Engineer: A lone tryptophan sits on the strand where our target, a bacterial DUF2283 domain-containing protein, pairs with an 82-residue minibinder.

The target sequence is: MAKKSTVRVWYDKEADFLEVIFEKKPGYFRETSHDQVMEKVDRNGHVIGFHILRASRIRKPLEVHLA

The starting binder is: QLSAKERAFRRLLRRRRNRKAKMFEFTSEPPAGGADNPDNFILYINDDDDEDEEDRRILRMIRRILRPRVRLFLRLLRRKRQ

Co-folded model of the target and the binder:
Amino acid sequence: MAKKSTVRVWYDKEADFLEVIFEKKPGYFRETSHDQVMEKVDRNGHVIGFHILRASRIRKPLEVHLA
Amino acid sequence: QLSAKERAFRRLLRRRRNRKAKMFEFTSEPPAGGADNPDNFILYINDDDDEDEEDRRILRMIRRILRPRVRLFLRLLRRKRQ
């Protein structure tokens, strides 16, 4: 069997707020260089989700740099 | 830690996303075999019987925004690099 994972995306149309959840576990929120994007990061530094303010204003794909 | 961005973000999280947000669930699969494209992760939307124009616009927005991030995140999860 191939390994599958679930990505849950919540969109609050009223607030124009998008949440992307890769793993549902405890973590900390971290600012990114993008003024509309916050990351959720676990204790090991892995990105487990991210949240986007005013998501409809984003017309082009977001680029993420891995350090 | 108290930037305007962070305050707005916390306020929106407290709005109970389950009650005011529509959820879209995607299933991700790793590449089959890997001969074609090692960065090709496929997202499938689950249980979407509703094809309202608004839902289609939201889905298009989600796919546009997430392409680079979803690919990068899935790679990081599989490798667990530090």

Analyst: All structures and binding effects here are computed, and none is measured. The binder's strand runs alongside that target strand, its first helix covers the area around target Phe17, and its second helix lies over another largely nonpolar surface. Each step is compared with the template, meaning the best design so far.

Engineer: What happens on changing Phe73 to Arg in the binder's second helix?

Analyst: The prediction is about level, and the template stays. Phenylalanine rests against target Phe22, whereas arginine finds no steady partner, and binder Pro68 and Arg69 also lose contacts. The contacts don't explain why this costs so little.

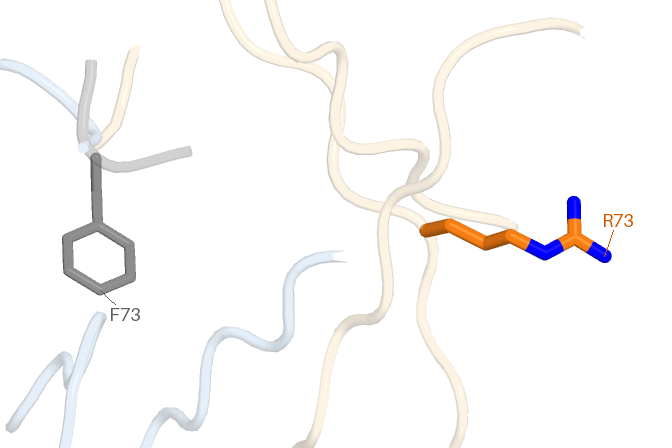
Binder Phe73 to Arg, with the old side chain overlaid in gray and the new in orange; target residues, blue in close-ups, are too distant to appear. In every panel, a dashed line is a polar contact in that particular model; some don't hold up in repeat predictions, and the text doesn't count them.

Engineer: And Phe9 to Val, in the binder's first helix?

Analyst: The modelled interface improves, so valine enters the template. It keeps the ring's contacts with target Phe17 and His51, and trades target Met38 for Phe29 and Leu53. Salt bridges also form from binder Lys5 to target Glu31 and from binder Arg19 to target Glu14. A compact side chain may let the helix settle better.

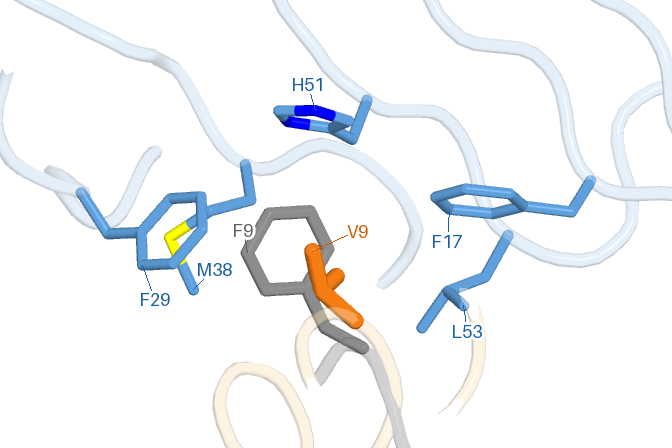
Binder Phe9 to Val, with target Phe17, Phe29, Met38, His51 and Leu53.

Engineer: How does binder Ile65 to Glu fare in the second helix?

Analyst: It comes out behind in the prediction, and isoleucine stays. Isoleucine nestles among target Ile52, Ala55, Ile58 and Leu62, of which glutamate keeps only Ile58. A carboxylate probably gives up water here with no polar partner to compensate.

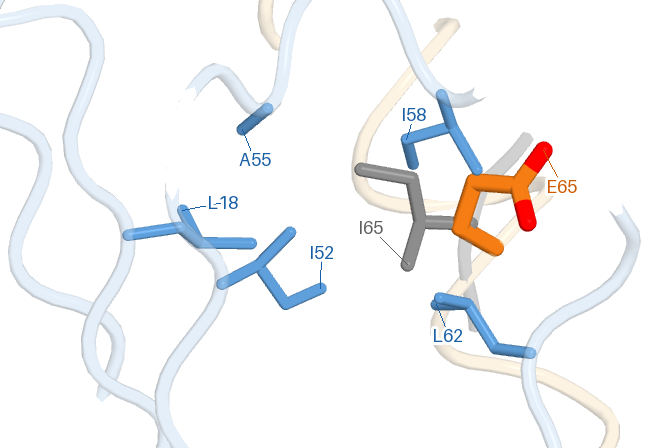
Binder Ile65 to Glu, with target Leu18, Ile52, Ala55, Ile58 and Leu62.

Engineer: What about its neighbour in the binder, Arg64 to Tyr?

Analyst: Predicted affinity is essentially unchanged, so arginine remains. Its hydrogen bond to the backbone of target Ile58 gives way to one with the backbone of target Arg59, and the ring lies along target Arg59, Lys60 and Pro61. Touching more of this loop brings no clear benefit.

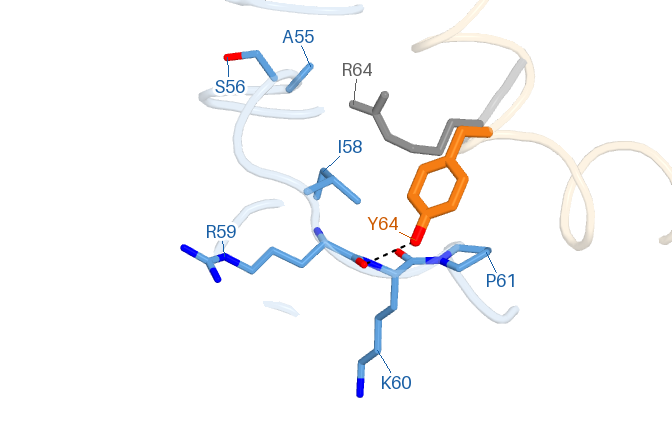
Binder Arg64 to Tyr, beside target Ile58, Arg59, Lys60 and Pro61.

Engineer: Back in the binder's first helix, what does Leu12 to Ser do?

Analyst: It makes a poorer predicted binder and is dropped. Both side chains touch target Phe17, but small, polar serine presumably covers the aromatic ring less well than leucine does.

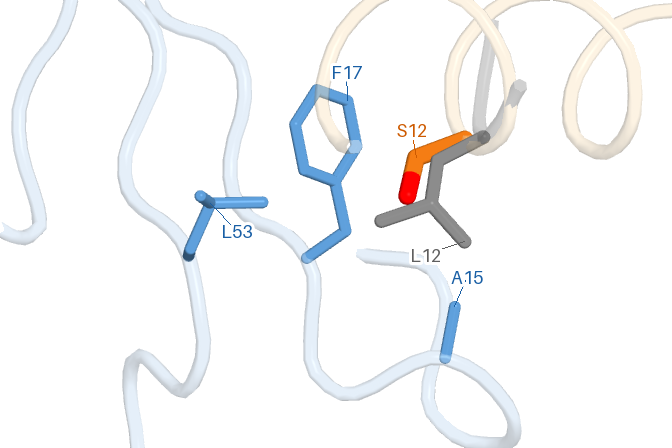
Binder Leu12 to Ser, with target Ala15, Phe17 and Leu53.

Engineer: Does Pro68 to Val matter in the binder's second helix?

Analyst: The two rank about equally, and the template keeps proline. Either residue meets target Pro61. Replacing a helical proline restores a backbone hydrogen-bond donor, but no advantage shows here.

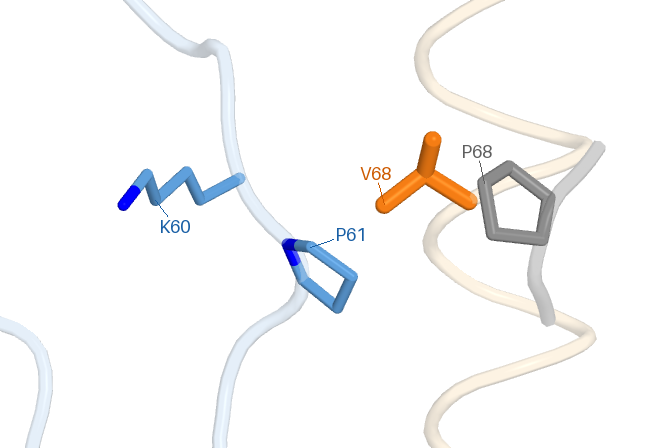
Binder Pro68 to Val, next to target Lys60 and Pro61.

Engineer: On the binder's strand, what follows from Ser28 to Val?

Analyst: Predicted affinity increases, and the change is carried forward. Backbone pairing with target Ser5 persists, while serine's additional hydrogen bond to that residue is replaced by side-chain packing. Elsewhere, binder Ala21, Ile65 and Leu66 gain contact with target Trp10, Leu18 and Val9, respectively. Beta-branched residues favor strands, so valine may steady the pairing.

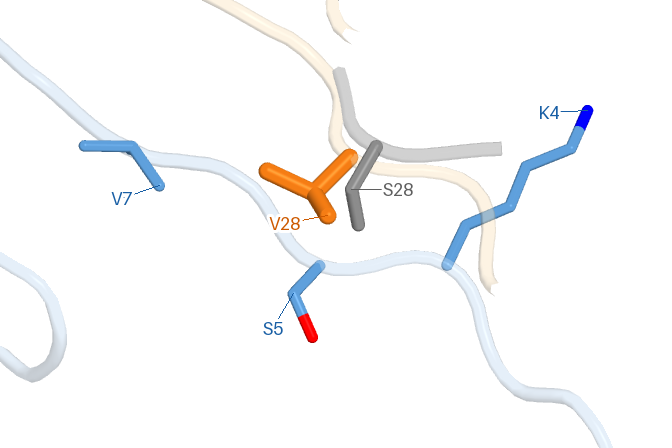
Binder Ser28 to Val, alongside target Lys4, Ser5 and Val7.

Engineer: How does Val9 to Leu compare in the binder's first helix?

Analyst: Leucine is inferior by the score, so valine stays. Like the original phenylalanine, leucine reaches target Met38 and misses Leu53. Binder Lys5 also loses hydrogen bonds to the target backbone at Thr32, His34 and Val37, gaining one at Asp35. Both larger residues trail valine, suggesting that extra bulk shifts the helix.

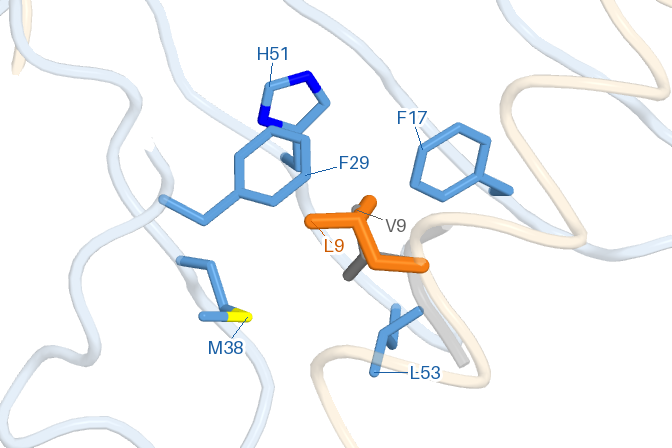
Binder Val9 to Leu, with target Phe17, Phe29, Met38, His51 and Leu53.

Engineer: And Ala21 to Lys, in the loop just before the binder's strand?

Analyst: The modelled interface deteriorates, and alanine is retained. Alanine fits against target Trp10 and Asp12, while lysine keeps only Asp12 and forms no salt bridge despite the opposite charge. The space beside the tryptophan seems to suit a small residue.

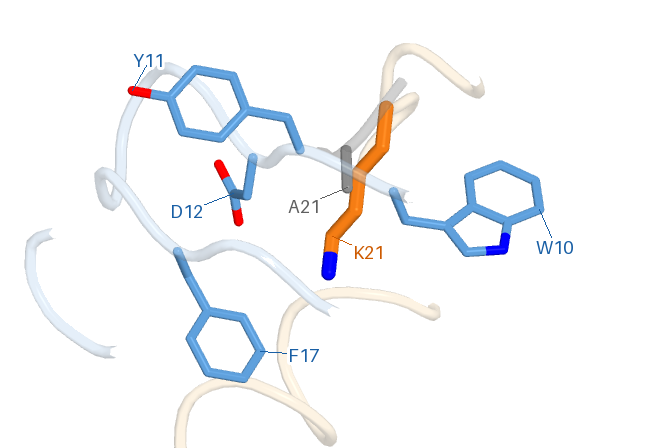
Binder Ala21 to Lys, with target Trp10, Tyr11, Asp12 and Phe17.

Engineer: What comes of Phe73 to Tyr in the binder's second helix?

Analyst: Tyrosine comes out ahead in the prediction and joins the template. The ring still meets target Phe22, and the added hydroxyl allows a hydrogen bond to target Glu23. Gaining a partner while keeping the nonpolar contact is the likely benefit.

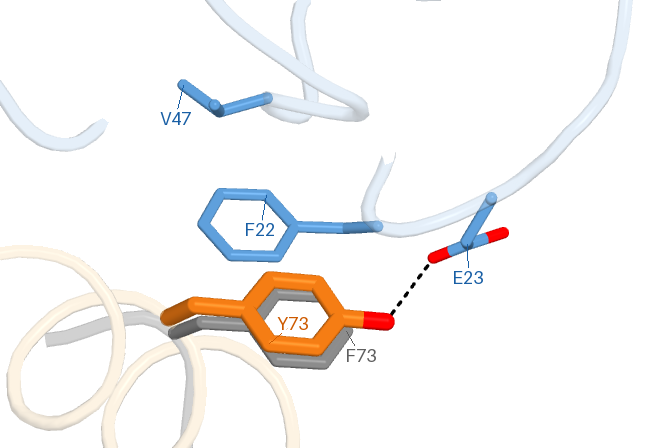
Binder Phe73 to Tyr, with target Phe22, Glu23 and Val47.

Engineer: One position along that helix, what about Leu74 to Val?

Analyst: Predicted affinity decreases, so leucine remains. Neither residue has a steady target contact, but binder Tyr73 loses its hydrogen bond to target Glu23. Valine is less comfortable in helices than leucine, so the effect may pass through the binder's own structure.

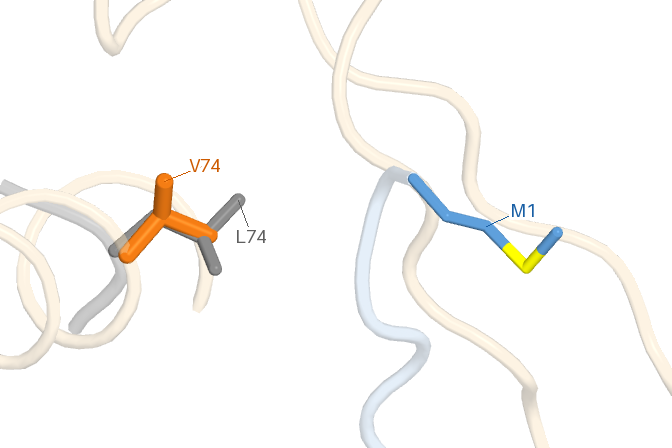
Binder Leu74 to Val, with target Met1.

Engineer: How does binder Arg69 to Leu turn out, in the same helix?

Analyst: This is a better predicted binder and becomes the template. Arginine makes a salt bridge with target Glu39 and touches target Phe50 and Val64. Leucine gives up the bridge and sits against target Phe50 and Leu62. A nonpolar side chain apparently suits this patch enough to outweigh the lost charge pair. Binder Glu6 also no longer lies close to the like-charged target Glu31, which may contribute.

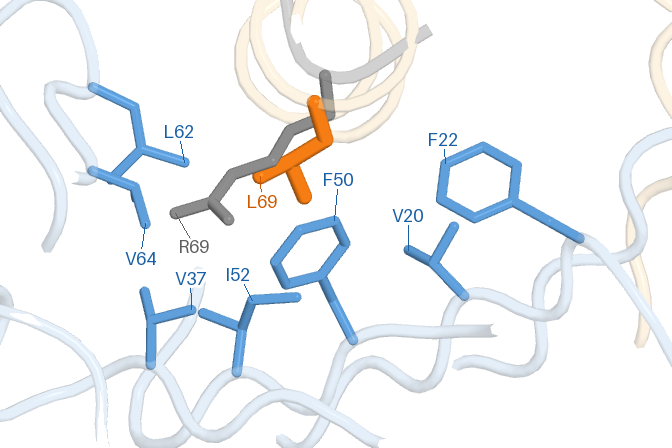
Binder Arg69 to Leu, with target residues including Phe50, Ile52, Leu62 and Val64.

Engineer: And binder Met61 to Arg, earlier in that helix?

Analyst: The score hardly moves, and methionine stays. It lies against target Tyr11, Ala55 and Ser56, whereas arginine hydrogen-bonds to Tyr11, keeps Ser56 and leaves Ala55. The polar gain may offset the lost packing.

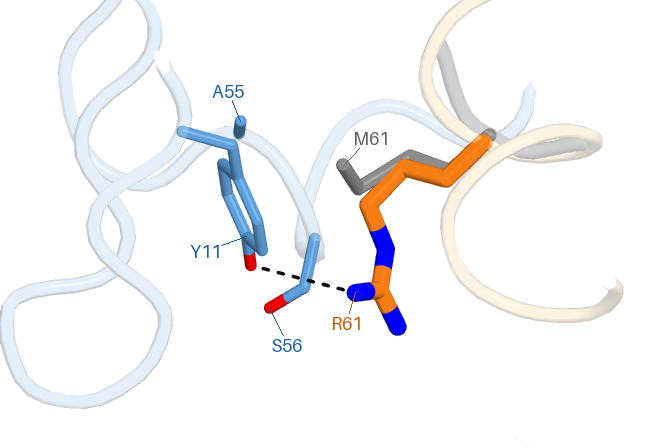
Binder Met61 to Arg, with target Tyr11, Ala55 and Ser56.

Engineer: What does Val28 to Ile do on the binder's strand?

Analyst: It roughly ties in the prediction, leaving valine in place. Isoleucine preserves the backbone pairing with target Ser5 and also reaches target Val7 and Phe22. Both residues are beta-branched, which fits the idea that strand preference matters more here than reach.

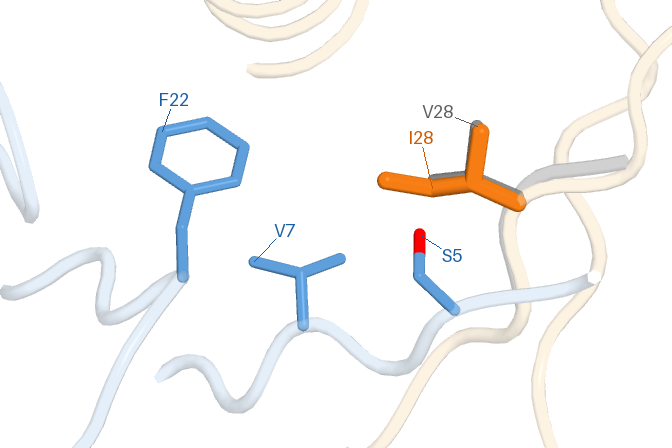
Binder Val28 to Ile, with target Ser5, Val7 and Phe22.

Engineer: In the binder loop after that strand, what about Pro30 to Tyr?

Analyst: The modelled interface is about as good as before, and proline is kept. Proline leans on target Ala2 and Lys3, while tyrosine instead makes a backbone-to-backbone hydrogen bond with Lys3. This end of the target seems to accept either arrangement.

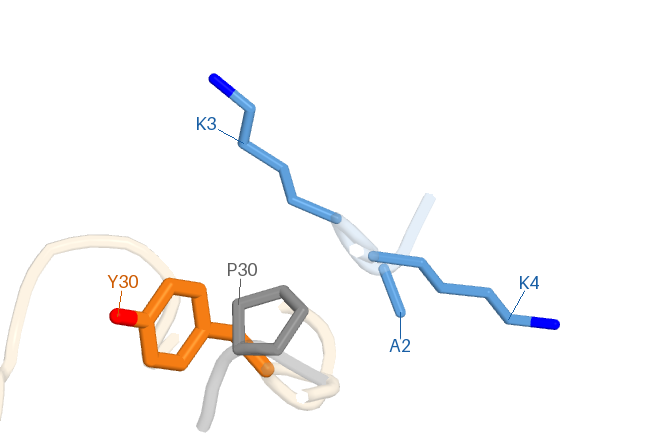
Binder Pro30 to Tyr, near target Ala2, Lys3 and Lys4.

Engineer: Where does Leu12 to Phe, in the binder's first helix, rank?

Analyst: It is superior by the score and is adopted. Leucine touches only target Phe17, whereas phenylalanine spans target Asp12, Phe17, Glu19 and His51. Nearby, binder Ala8 takes over from binder Val9 against target Leu53. The broad ring probably covers this face more fully, consistent with serine's poorer showing.

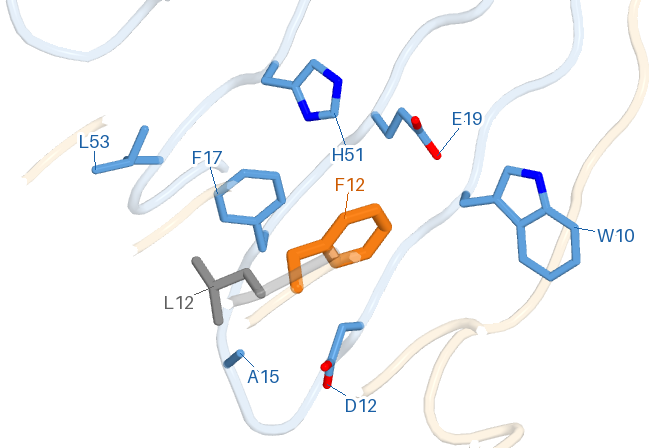
Binder Leu12 to Phe, with target residues including Asp12, Phe17, Glu19 and His51.

Engineer: And Phe12 to Asp at that same binder position?

Analyst: Predicted affinity decreases, so phenylalanine stays. Aspartate holds none of the ring's contacts, and binder Lys5 loses its salt bridge to target Glu31. A short, negative side chain likely both leaves target Phe17 uncovered and is repelled by target Asp12 and Glu19.

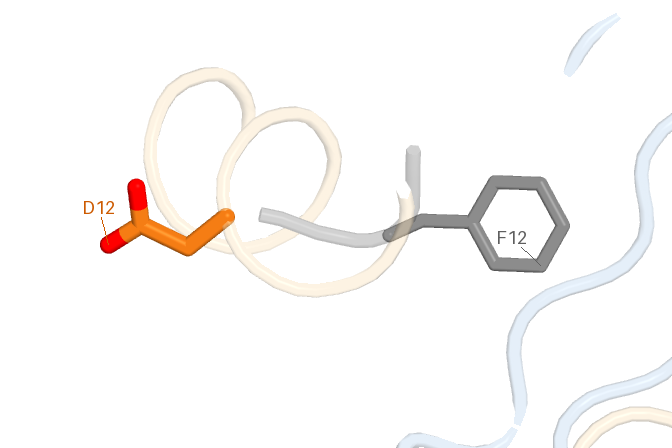
Binder Phe12 to Asp, with the old binder laid onto the new pose and no target residue near enough to draw.

Engineer: What is the effect of Tyr73 to Met in the binder's second helix?

Analyst: The prediction is much the same, and tyrosine remains. Methionine lacks the hydrogen bond to target Glu23 but touches target Val47 and Phe50 as well as Phe22. Wider nonpolar contact can apparently stand in for that bond.

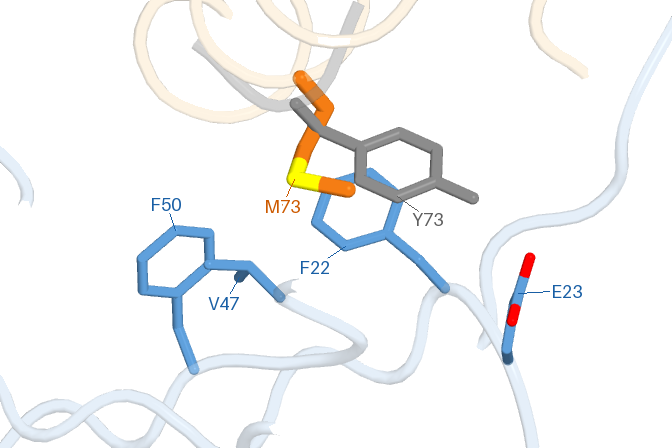
Binder Tyr73 to Met, with target Phe22, Glu23, Val47 and Phe50.

Engineer: How about Lys5 to Arg, in the binder's first helix?

Analyst: Predicted affinity holds about steady, so lysine stays. Both form a salt bridge with target Glu31 and touch target Asp35, Met38 and Leu53. Arginine hydrogen-bonds to the target backbone at Thr32, His34 and Val37 in place of Asp35. The shared positive charge may matter more than the exact bonding pattern.

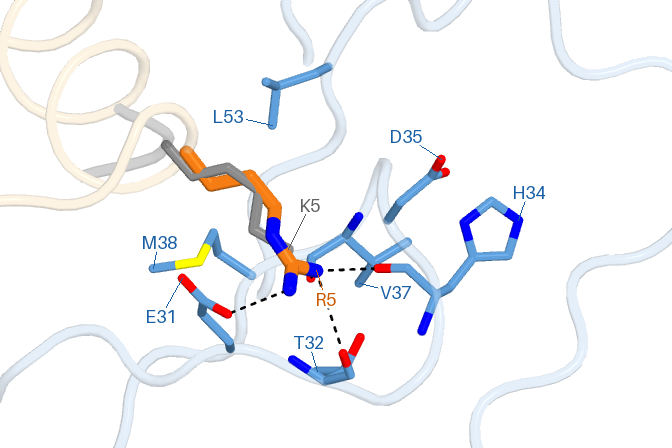
Binder Lys5 to Arg, with target Glu31, Thr32, His34, Asp35, Val37, Met38 and Leu53.

Engineer: Which design ranks best overall?

Analyst: The one combining binder Phe9 to Val, Leu12 to Phe, Ser28 to Val, Arg69 to Leu and Phe73 to Tyr. It ranks far above the start, and its interface is predicted with confidence.

Its sequence is: QLSAKERAVRRFLRRRRNRKAKMFEFTVEPPAGGADNPDNFILYINDDDDEDEEDRRILRMIRRILRPLVRLYLRLLRRKRQ

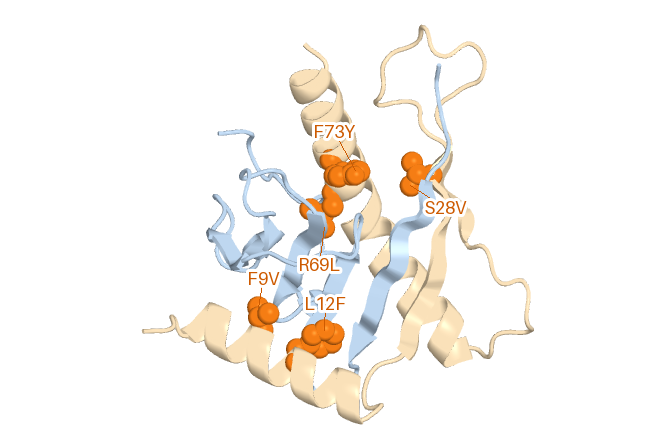
The whole final complex, with the target pale blue, the binder pale orange and side chains that differ from the start as orange spheres.

Engineer: So what does this target want from a binder?

Analyst: The predictions favor a paired strand supported by two helices. Binder Lys22, Phe24, Phe26 and Val28 bond through their backbones to target Tyr11, Val9, Val7 and Ser5. A beta-branched residue suits binder position 28, and small alanine suits position 21, against target Trp10.

On the binder's first helix, they favor compact valine at 9 and a broad aromatic ring at 12, both against target Phe17 and His51. Either lysine or arginine serves at 5, opposite target Glu31.

On the second helix, they favor nonpolar side chains at 65 and 69, facing the target patch around Phe50, Ile52, Ile58 and Leu62. Tyrosine or methionine fits binder position 73, beside target Phe22, while 61, 64 and 68 tolerate the alternatives tried.

The predictions argue against extra bulk at binder position 9, small polar or acidic residues at 12, lysine at 21, and charge at 65 or 69. They also disfavor valine at 74, even though that helical position has no steady contact with the target.